Editing an antibody Fv against a polymerase nucleotidyl transferase domain-containing protein

The target was a polymerase nucleotidyl transferase domain-containing protein: MKYAQAHALLTEHKAFLAAHFGVTSLALFGSTARDTATDRSDVDILVDFDGPATSKRYFGVQFYLEDLFHCPVDLVTEKALRAELRPFIEKEAILV

The starting Fv, with VH and VL each numbered sequentially, was: VH: EVQLVESGGGLVKPGGSLKLSCTASGFTFDEAALSWVRQTPEKRLEWVAFINDDSSRKYYPDTVKGRFTISRDNAENTLYLQMSSLKSEDTAIYYCARHLGKAFDYWGLGTTLTVSS VL: DIQMTQSPSSLSASLGGRVTITCKASQDVGHNVAWYQHKPGKGPRLLIHYTATLLPGIPSRFSGSGSGRDYSFSISNLEPEDVATYYCLQTKRGYSFGAGTKLELK

Predicted complex (target, then binder):
């Protein structure tokens, strides 16, 4: 999926994700954010919530975005990025 | 404290059926996605079923698709696995597991299914 | 479809020592790897998810690393309670566990 398409779709649907799943931030990273994605690439998305990242919230966002994009989504929470990965992902991440 | 308690295991002949149950406490059950994961006699772990919070999404590996059905009753905090057309390869300890993201953070102690002539 | 090839199948090590377990994925799984500890008569225990992130309450002597297809899990300052079987899990496409590594103390 191309960067411009992914960004536009996320921007359009951000209010719904906030209202239904408590999403407080969304960012693109990985090959989609660099606009180097192939048709085999997952769309890498960093998410944060206004409370606990329950399975309902996590999979709610995951499935909603996969239906929207018609491609696999690799959804990562801010909490899961507490280790060695954070500097690399936050450097390339593009807030929506 | 989070608890997951499996039950309903037993001895079944090939081609038979059995339904497993898992009762949950210590967390908001209707906000959790759940899976069944089994451990074979060879000590291998195999995922066998996924269900999301409202049962709108269910997934299975090809090895059990069409034979196993995952379901849940959110009013009773209970997860189920209906198994049919059982094979000797289905012999295992079956665990109920709660998802943390894609991973499984809490598991029960398991219930044993033996499929034997 | 994604296989996780875990090595070694068993280990014997001394108290206070260090061990390393590896998993190789049959295709790129990114950082979608978790590590489990399993003791007889209990359910598996999640130690690490997203390659390197320790769960709350897991001691820092447990660690994970890797990317792409090659992943490592280490235990330093081995204690008697670390006697268990350890499994990797990939979560990029479905769920696939490694065959396990049985850790024993000398």
């Amino acid at each position: 999926m191309k960067y411009a398409q992914a960004h536009a779709l996320l921007t359009e649907h951000k209010a719904f994700l906030a209202a239904h799943f408590g999403v407080t931030s969304l960012a693109l990273f990985g090959s989609t954010a660099r606009d180097t994605a192939t048709d085999r690439s997952d769309v890498d998305i960093l998410v944060d919530f206004d409370g606990p990242a329950t399975s309902k919230r996590y999979f709610g966002v995951q499935f909603y975005l996969e239906d929207l994009f018609h491609c696999p989504v690799d959804l990562v929470t801010e909490k899961a990025l507490r280790a060695e990965l954070r500097p690399f992902i936050e450097k390339e991440a593009i807030l929506v | 404290e989070v608890q997951l308690v499996e039950s309903g295991g037993g001895l079944v002949k090939p081609g038979g059926s059995l339904k497993l149950s898992c009762t949950a406490s210590g967390f908001t059950f209707d906000e959790a996605a759940l899976s069944w994961v089994r451990q074979t006699p060879e000590k291998r772990l195999e995922w066998v079923a996924f269900i999301n919070d409202d049962s709108s999404r269910k997934y299975y590996p090809d090895t059990v698709k069409g034979r196993f059905t995952i379901s849940r009753d959110n009013a009773e905090n209970t997860l189920y696995l209906q198994m049919s057309s059982l094979k000797s390869e289905d012999t295992a300890i079956y665990y109920c597991a709660r998802h943390l993201g894609k991973a499984f953070d809490y598991w029960g102690l398991g219930t044993t299914l033996t499929v034997s002539s | 479809d994604i296989q996780m090839t875990q090595s070694p199948s068993s280990l014997s090590a001394s108290l206070g020592g260090r061990v390393t377990i590896t998993c190789k994925a049959s295709q790129d799984v990114g950082h979608n790897v978790a590590w489990y500890q399993h003791k007889p008569g209990k359910g598996p225990r999640l130690l690490i998810h997203y390659t390197a992130t320790l769960l709350p309450g897991i001691p820092s002597r447990f660690s994970g690393s890797g990317s792409g297809r090659d992943y490592s899990f280490s235990i330093s300052n081995l204690e008697p309670e670390d006697v268990a079987t350890y499994y990797c899990l990939q979560t990029k496409r479905g769920y696939s566990f490694g065959a396990g590594t049985k850790l024993e103390l000398k």

All structures and binding effects here were computed rather than measured, and may be mistaken.

The first mutant combined VH A33->Q with VL R93->W, and its predicted affinity stood far below that of the starting design. The glutamine still met target S55 and F59, but the nearby backbone hydrogen bonds from VH E31 to target K56 and VH H99 to target S55 disappeared, suggesting crowding. In CDR-L3, tryptophan gave up the arginine's salt bridge to target D42 and its contact with P72. Either edit could have done the damage.

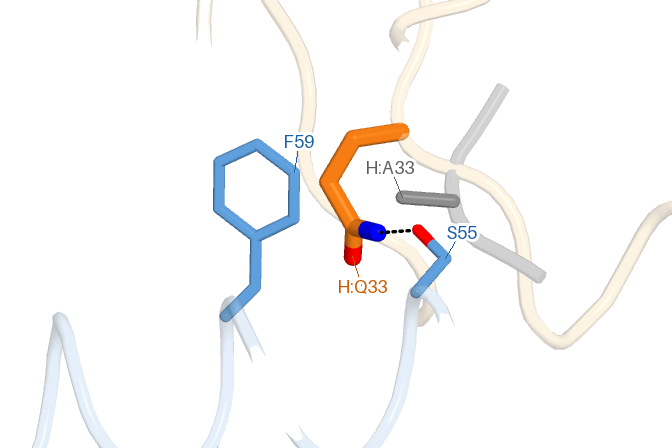
VH A33->Q beside target S55 and F59, with the old side chain gray, the new one orange and target residues blue. In every panel, a dashed line is a polar contact in that particular model; the text goes by what most predictions agree on, which may be fewer bonds.

The VH F50->R, VL R93->K mutant looked, as modelled, like a much worse binder than the incumbent, still the starting design. VH F50 in CDR-H2 had rested against target F59 and F63, whereas arginine reached only F59, probably a poor exchange on an aromatic patch. VL K93 kept the positive charge but found no stable partner.

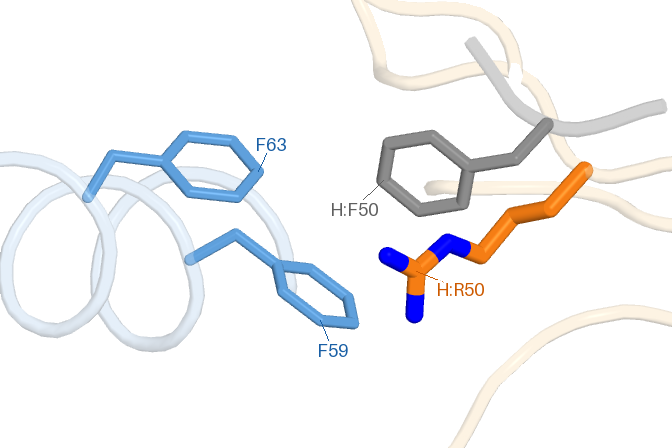
VH F50->R beside target F59 and F63.

Under VH Y59->K and VL Y50->L, the interface was predicted to become neither stronger nor weaker, so neither edit was kept. Lysine lay against target F63 as the tyrosine had. In CDR-L2, leucine lost target V76 but retained A80 and L81, apparently enough hydrophobic contact in this setting.

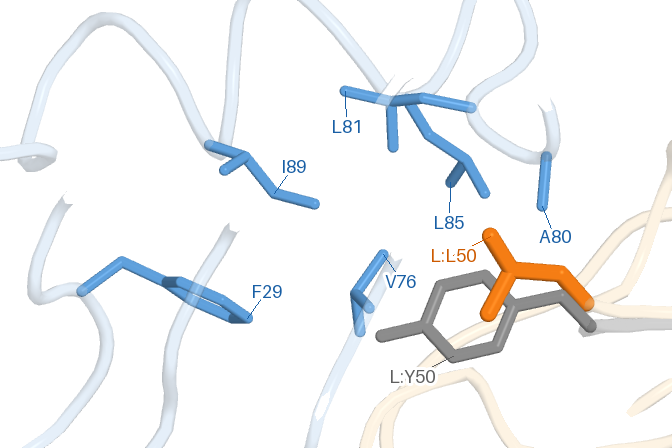
VL Y50->L among target V76, A80, L81 and L85.

Next came VH A32->G with VL A52->T, and computed binding worsened. The threonine gained contact with target R82, including a backbone hydrogen bond. VH position 32 only grazed target S55 with either residue, but its neighbour VH A33 lost a backbone hydrogen bond to that serine. Glycine may have loosened CDR-H1.

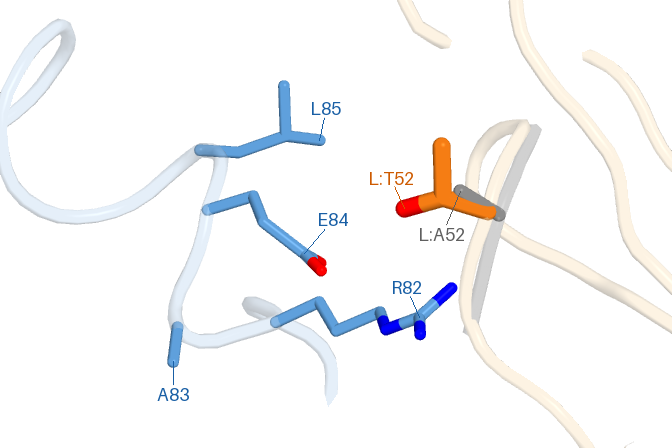
VL A52->T near target R82, A83, E84 and L85.

Predicted affinity after VH A33->N and VH N52->S fell far below the incumbent's. VH N33 added hydrogen bonds to target S55, yet VH H99 lost its own bond there and VH D53 left target K56. VH position 52 stayed at the edge of target F63. As with glutamine, a larger residue at VH 33 seemed to make contacts at its neighbours' expense.

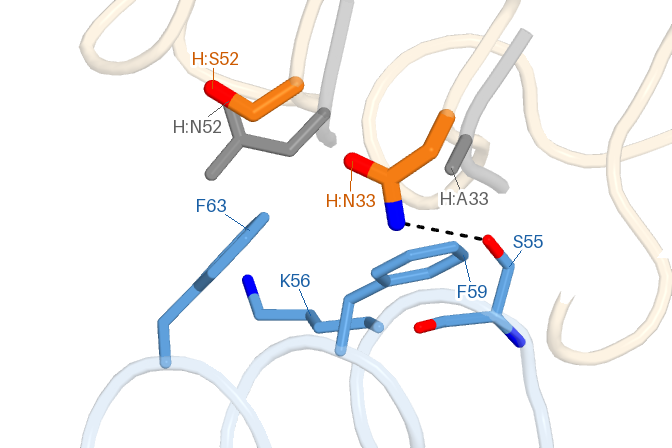
VH A33->N and VH N52->S with target S55, K56, F59 and F63.

The VH R57->K, VL Y95->R mutant looked like neither a better nor a worse binder in the prediction, and the incumbent stayed. Lysine preserved the contact with target F63 but not the salt bridge to D67, which suggested that the bridge was dispensable. VL position 95 only brushed target F59 before and after.

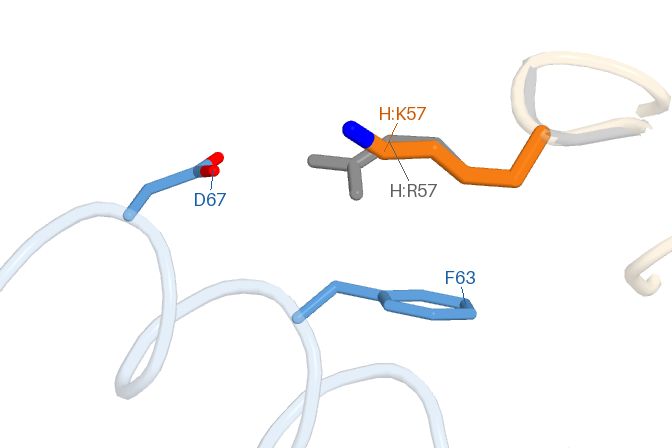
VH R57->K beside target F63 and D67.

With VH D53->E and VH K102->R, the modelled interface became stronger, and this mutant became the incumbent. In CDR-H3, arginine kept the lysine's contact with target Y58 and salt bridge to D74, while adding hydrogen bonds to target Y58 and the V73 backbone. Its guanidinium group can serve several acceptors at once, which plausibly explained the gain. VH E53 simply maintained the contact with target K56, though its contribution could not be separated.

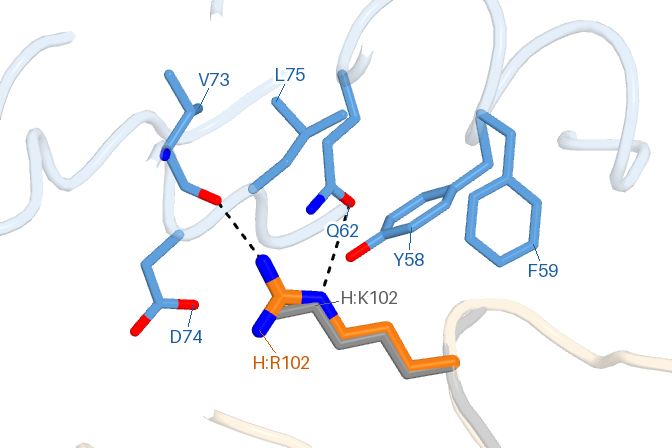
VH K102->R among target Y58, Q62, V73 and D74.

VH E53->Q and VL Y50->N followed, and predicted binding worsened sharply. The Fv could no longer be placed reliably on the target, so there were no new contacts to interpret. The edits had removed a negative charge beside target K56 and a ring covering target V76, A80, L81 and L85. A small polar asparagine probably suited that hydrophobic surface badly.

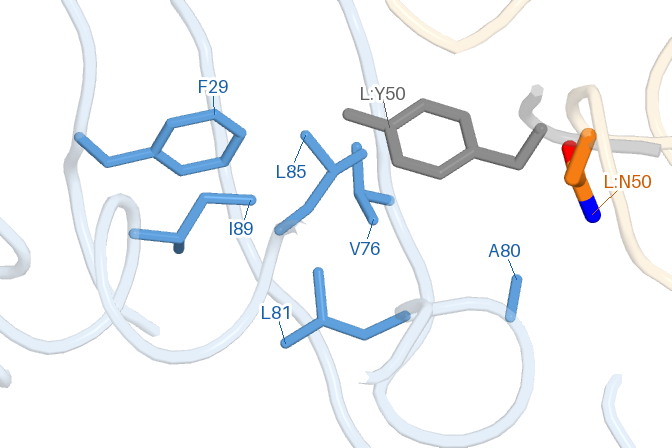
VL Y50->N with target V76, A80, L81 and L85.

After VH A33->Y and VH R102->G, expected affinity stood far below the incumbent's, again without a trustworthy binding geometry. Glycine could supply none of the arginine's side-chain bonds to target Y58, V73 and D74, and tyrosine put a bulky ring where alanine had fitted against target S55 and F59. Either might have been enough.

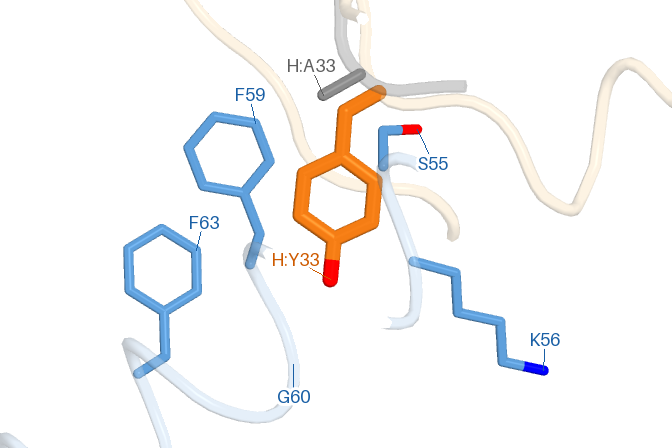
VH A33->Y with target S55, K56, F59 and F63.

The VH Y59->R, VH G101->D mutant looked like a better binder by computation, and both edits were carried forward. The CDR-H3 glycine had scarcely reached target Y58 and F59; aspartate settled against Y58 and T77 and hydrogen-bonded to the latter. VH R59 largely withdrew from target F63, so the new aspartate seemed the likelier source of the gain.

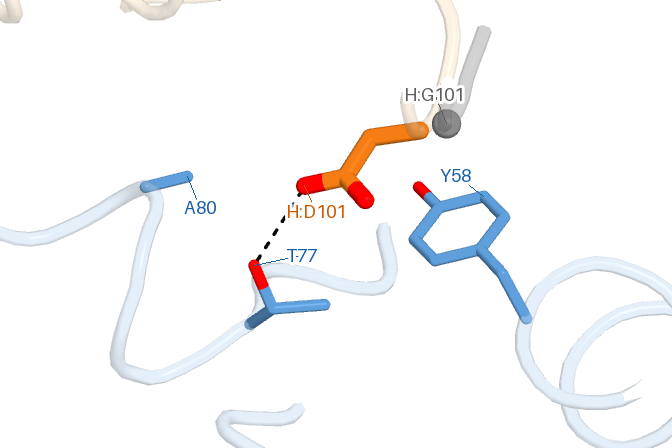
VH G101->D beside target Y58, T77 and A80.

Under VH R57->L and VL K92->T, the predicted interface became far weaker, and no dependable arrangement of the complex emerged. VL K92 had formed salt bridges with target D42 and D74, and VH R57 with target D67. Neutral replacements could make none of these. Since losing the D67 bridge had been tolerated earlier, suspicion fell more on the VL edit.

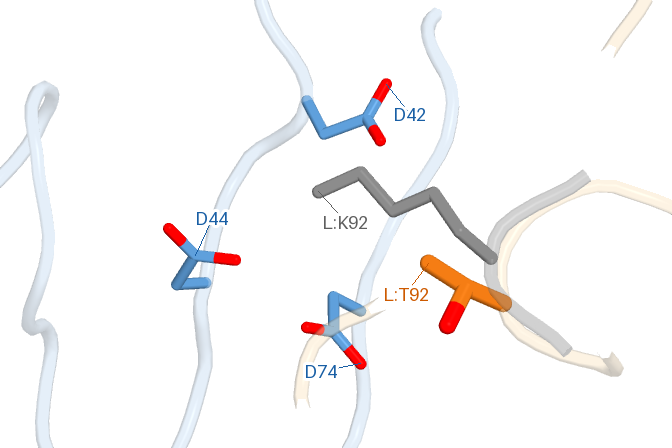
VL K92->T with target D42, D44 and D74.

The next mutant paired the reversion VH D101->G with VL T53->Y, and modelled binding worsened. Glycine surrendered the hydrogen bond to target T77 and most of the contact with Y58. The tyrosine still lay against target A80 and R82 but lacked the threonine's hydrogen bond to the A80 backbone, and VL H49 lost contact with that alanine. This fitted a useful role for VH D101 without isolating it.

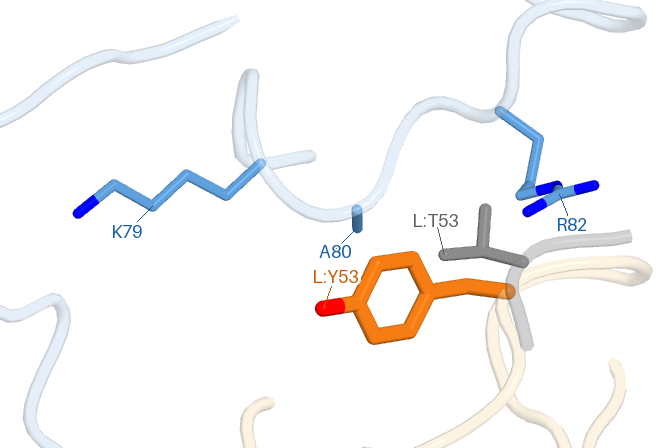
VL T53->Y beside target K79, A80 and R82.

Computed affinity after VH F50->R and VL Y50->L lay far below the incumbent's, and the placement of the Fv was too uncertain to read. The leucine had been tolerated in an earlier background, whereas this arginine had now appeared in two severe losses. That pointed to removal of the phenyl ring from target F59 and F63 as the more probable cause.

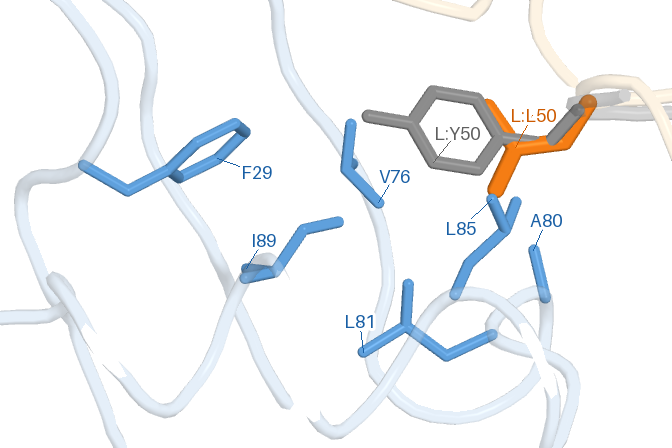
VL Y50->L with target F29, V76, L81 and L85.

The VH R57->N, VH D101->L mutant looked, in the model, like a worse binder than the incumbent. Leucine still lay against target Y58 and T77 but could not hydrogen-bond to the threonine, and asparagine kept target F63 while losing the salt bridge to D67. VH A33 also lost its backbone bond to target S55, and VL H49 its contact with target A80. Merely filling the space at VH 101 seemed insufficient, although the missing charge at VH 57 could also have mattered.

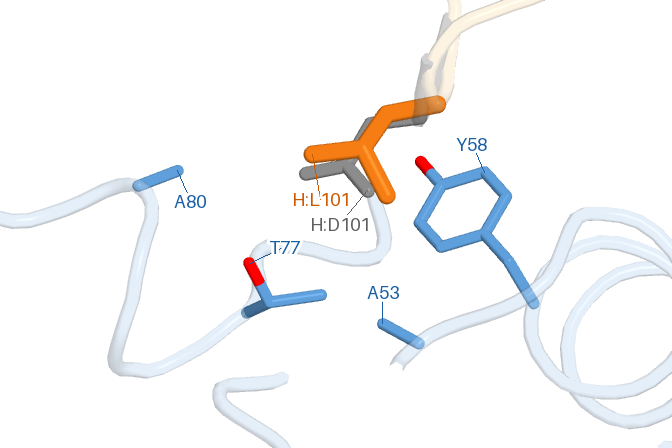
VH D101->L beside target Y58, T77 and A80.

Under VL N32->V and VL Y50->F, the interface was predicted to become much weaker. In CDR-L1, valine could not replace the asparagine's hydrogen bond to target D74. The phenylalanine contacted target V76 and A80, where tyrosine had covered V76, L81 and L85. Across the interface, VH A33 and VH D101 lost their hydrogen bonds to target S55 and T77 respectively, as though the whole Fv sat less well.

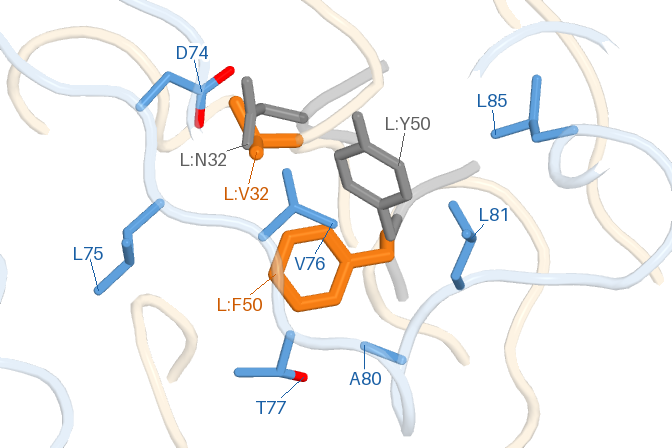
VL Y50->F and VL N32->V with target D74, V76, A80, L81 and L85.

Then came VL G30->H with VL N32->Y, and computed binding worsened. Histidine made a hydrogen bond to target D74, which glycine had hardly reached. Tyrosine gave up the asparagine's bond to that aspartate, instead resting on target D74 and V76 and bonding to the L75 backbone. VL R93 lost contact with target P72, but on balance the interface looked richer, so the contacts did not readily explain the decline.

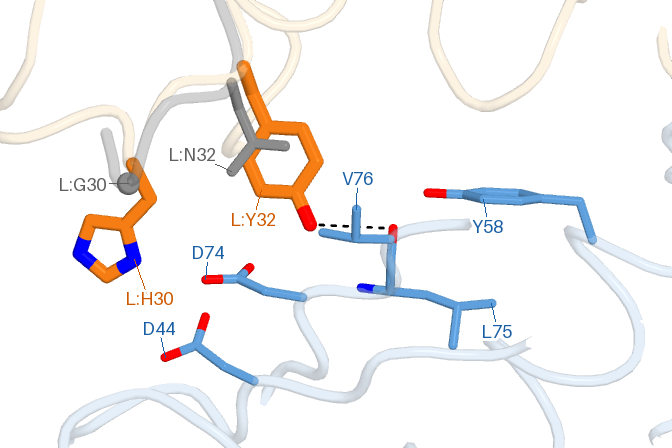
VL N32->Y and VL G30->H with target D74, L75 and V76.

Predicted affinity after VL H49->Y and VL A52->G stood above the incumbent's, and this mutant took its place. The framework tyrosine lay against target A80 just as histidine had, while VL position 52 went from skimming target E84 to skimming R82. The contacts offered no clear reason for the gain. A larger ring may have covered the alanine better, or glycine may have let CDR-L2 relax.

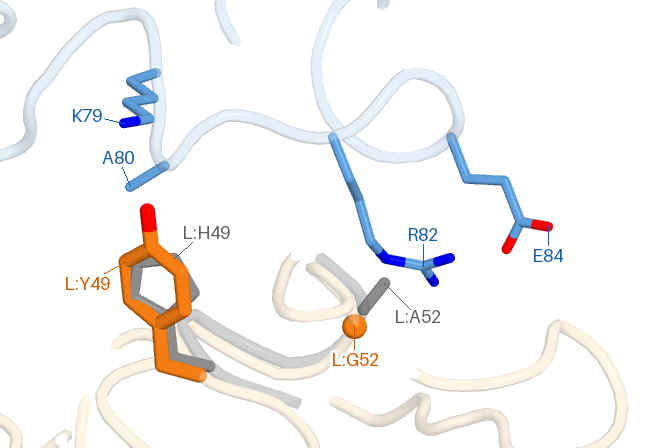
VL H49->Y and VL A52->G near target K79, A80, R82 and E84.

The VH R57->K, VL Y49->F mutant was modelled as neither a better nor a worse binder, and its edits were not kept. Lysine again held target F63 and let go of D67. Phenylalanine retained target A80 and also reached K79, with which VH D101 now formed a salt bridge. Neither the D67 bridge nor the hydroxyl of VL Y49 appeared essential, though the new contacts could have offset their loss.

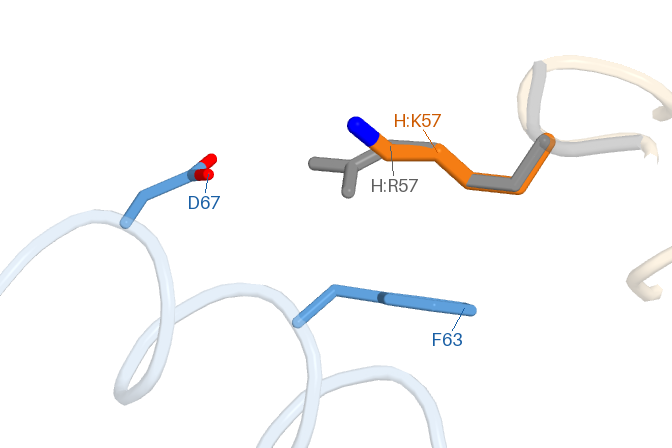
VH R57->K beside target F63 and D67.

The best design overall carried VH D53->E, Y59->R, G101->D and K102->R, together with VL H49->Y and A52->G. It was predicted to bind far better than the starting Fv, with a confidently modelled interface, and its sequence was: VH: EVQLVESGGGLVKPGGSLKLSCTASGFTFDEAALSWVRQTPEKRLEWVAFINEDSSRKRYPDTVKGRFTISRDNAENTLYLQMSSLKSEDTAIYYCARHLDRAFDYWGLGTTLTVSS VL: DIQMTQSPSSLSASLGGRVTITCKASQDVGHNVAWYQHKPGKGPRLLIYYTGTLLPGIPSRFSGSGSGRDYSFSISNLEPEDVATYYCLQTKRGYSFGAGTKLELK

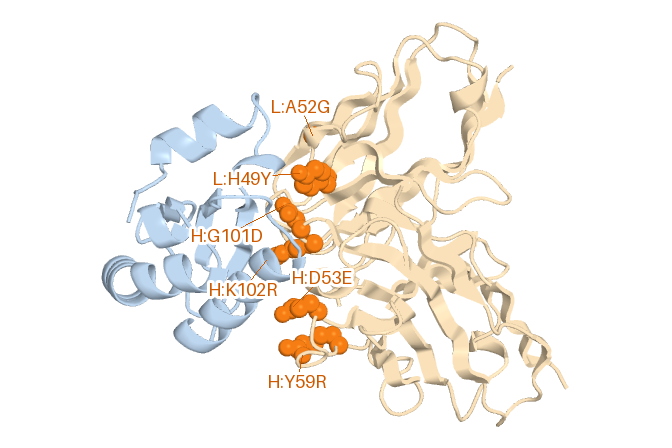
The whole final complex, with the target pale blue, the Fv pale orange and the side chains that differ from the start as orange spheres.

Taken together, the predictions favored a binder that met the target's acidic residues with positive charges and hydrogen-bond donors, and covered its two hydrophobic patches. Around target D42 and D74, that meant arginine at VH 102, lysine at VL 92, arginine at VL 93 and asparagine at VL 32. Nearby, aspartate at VH 101, able to hydrogen-bond to target T77, was preferred to glycine or leucine. Target F59 and F63 were best served by phenylalanine at VH 50, with a small alanine at VH 33 that apparently left room for the backbone bonds to target S55 and K56. The surface formed by target V76, A80, L81 and L85 suited tyrosine at VL 50, although leucine was tolerated once, flanked by tyrosine or phenylalanine at VL 49 and threonine at VL 53. VH 57 accepted either arginine or lysine.

The predictions went against mutants that enlarged VH 33, put arginine at VH 50 or asparagine at VL 50, replaced VL N32 with valine or tyrosine, or removed the positive charges facing the target's aspartates. Because the edits came in pairs, each of these preferences remained an inference. Extra hydrogen bonds alone were a poor guide: the favored designs kept the existing backbone bonds and salt bridges in place and built on them.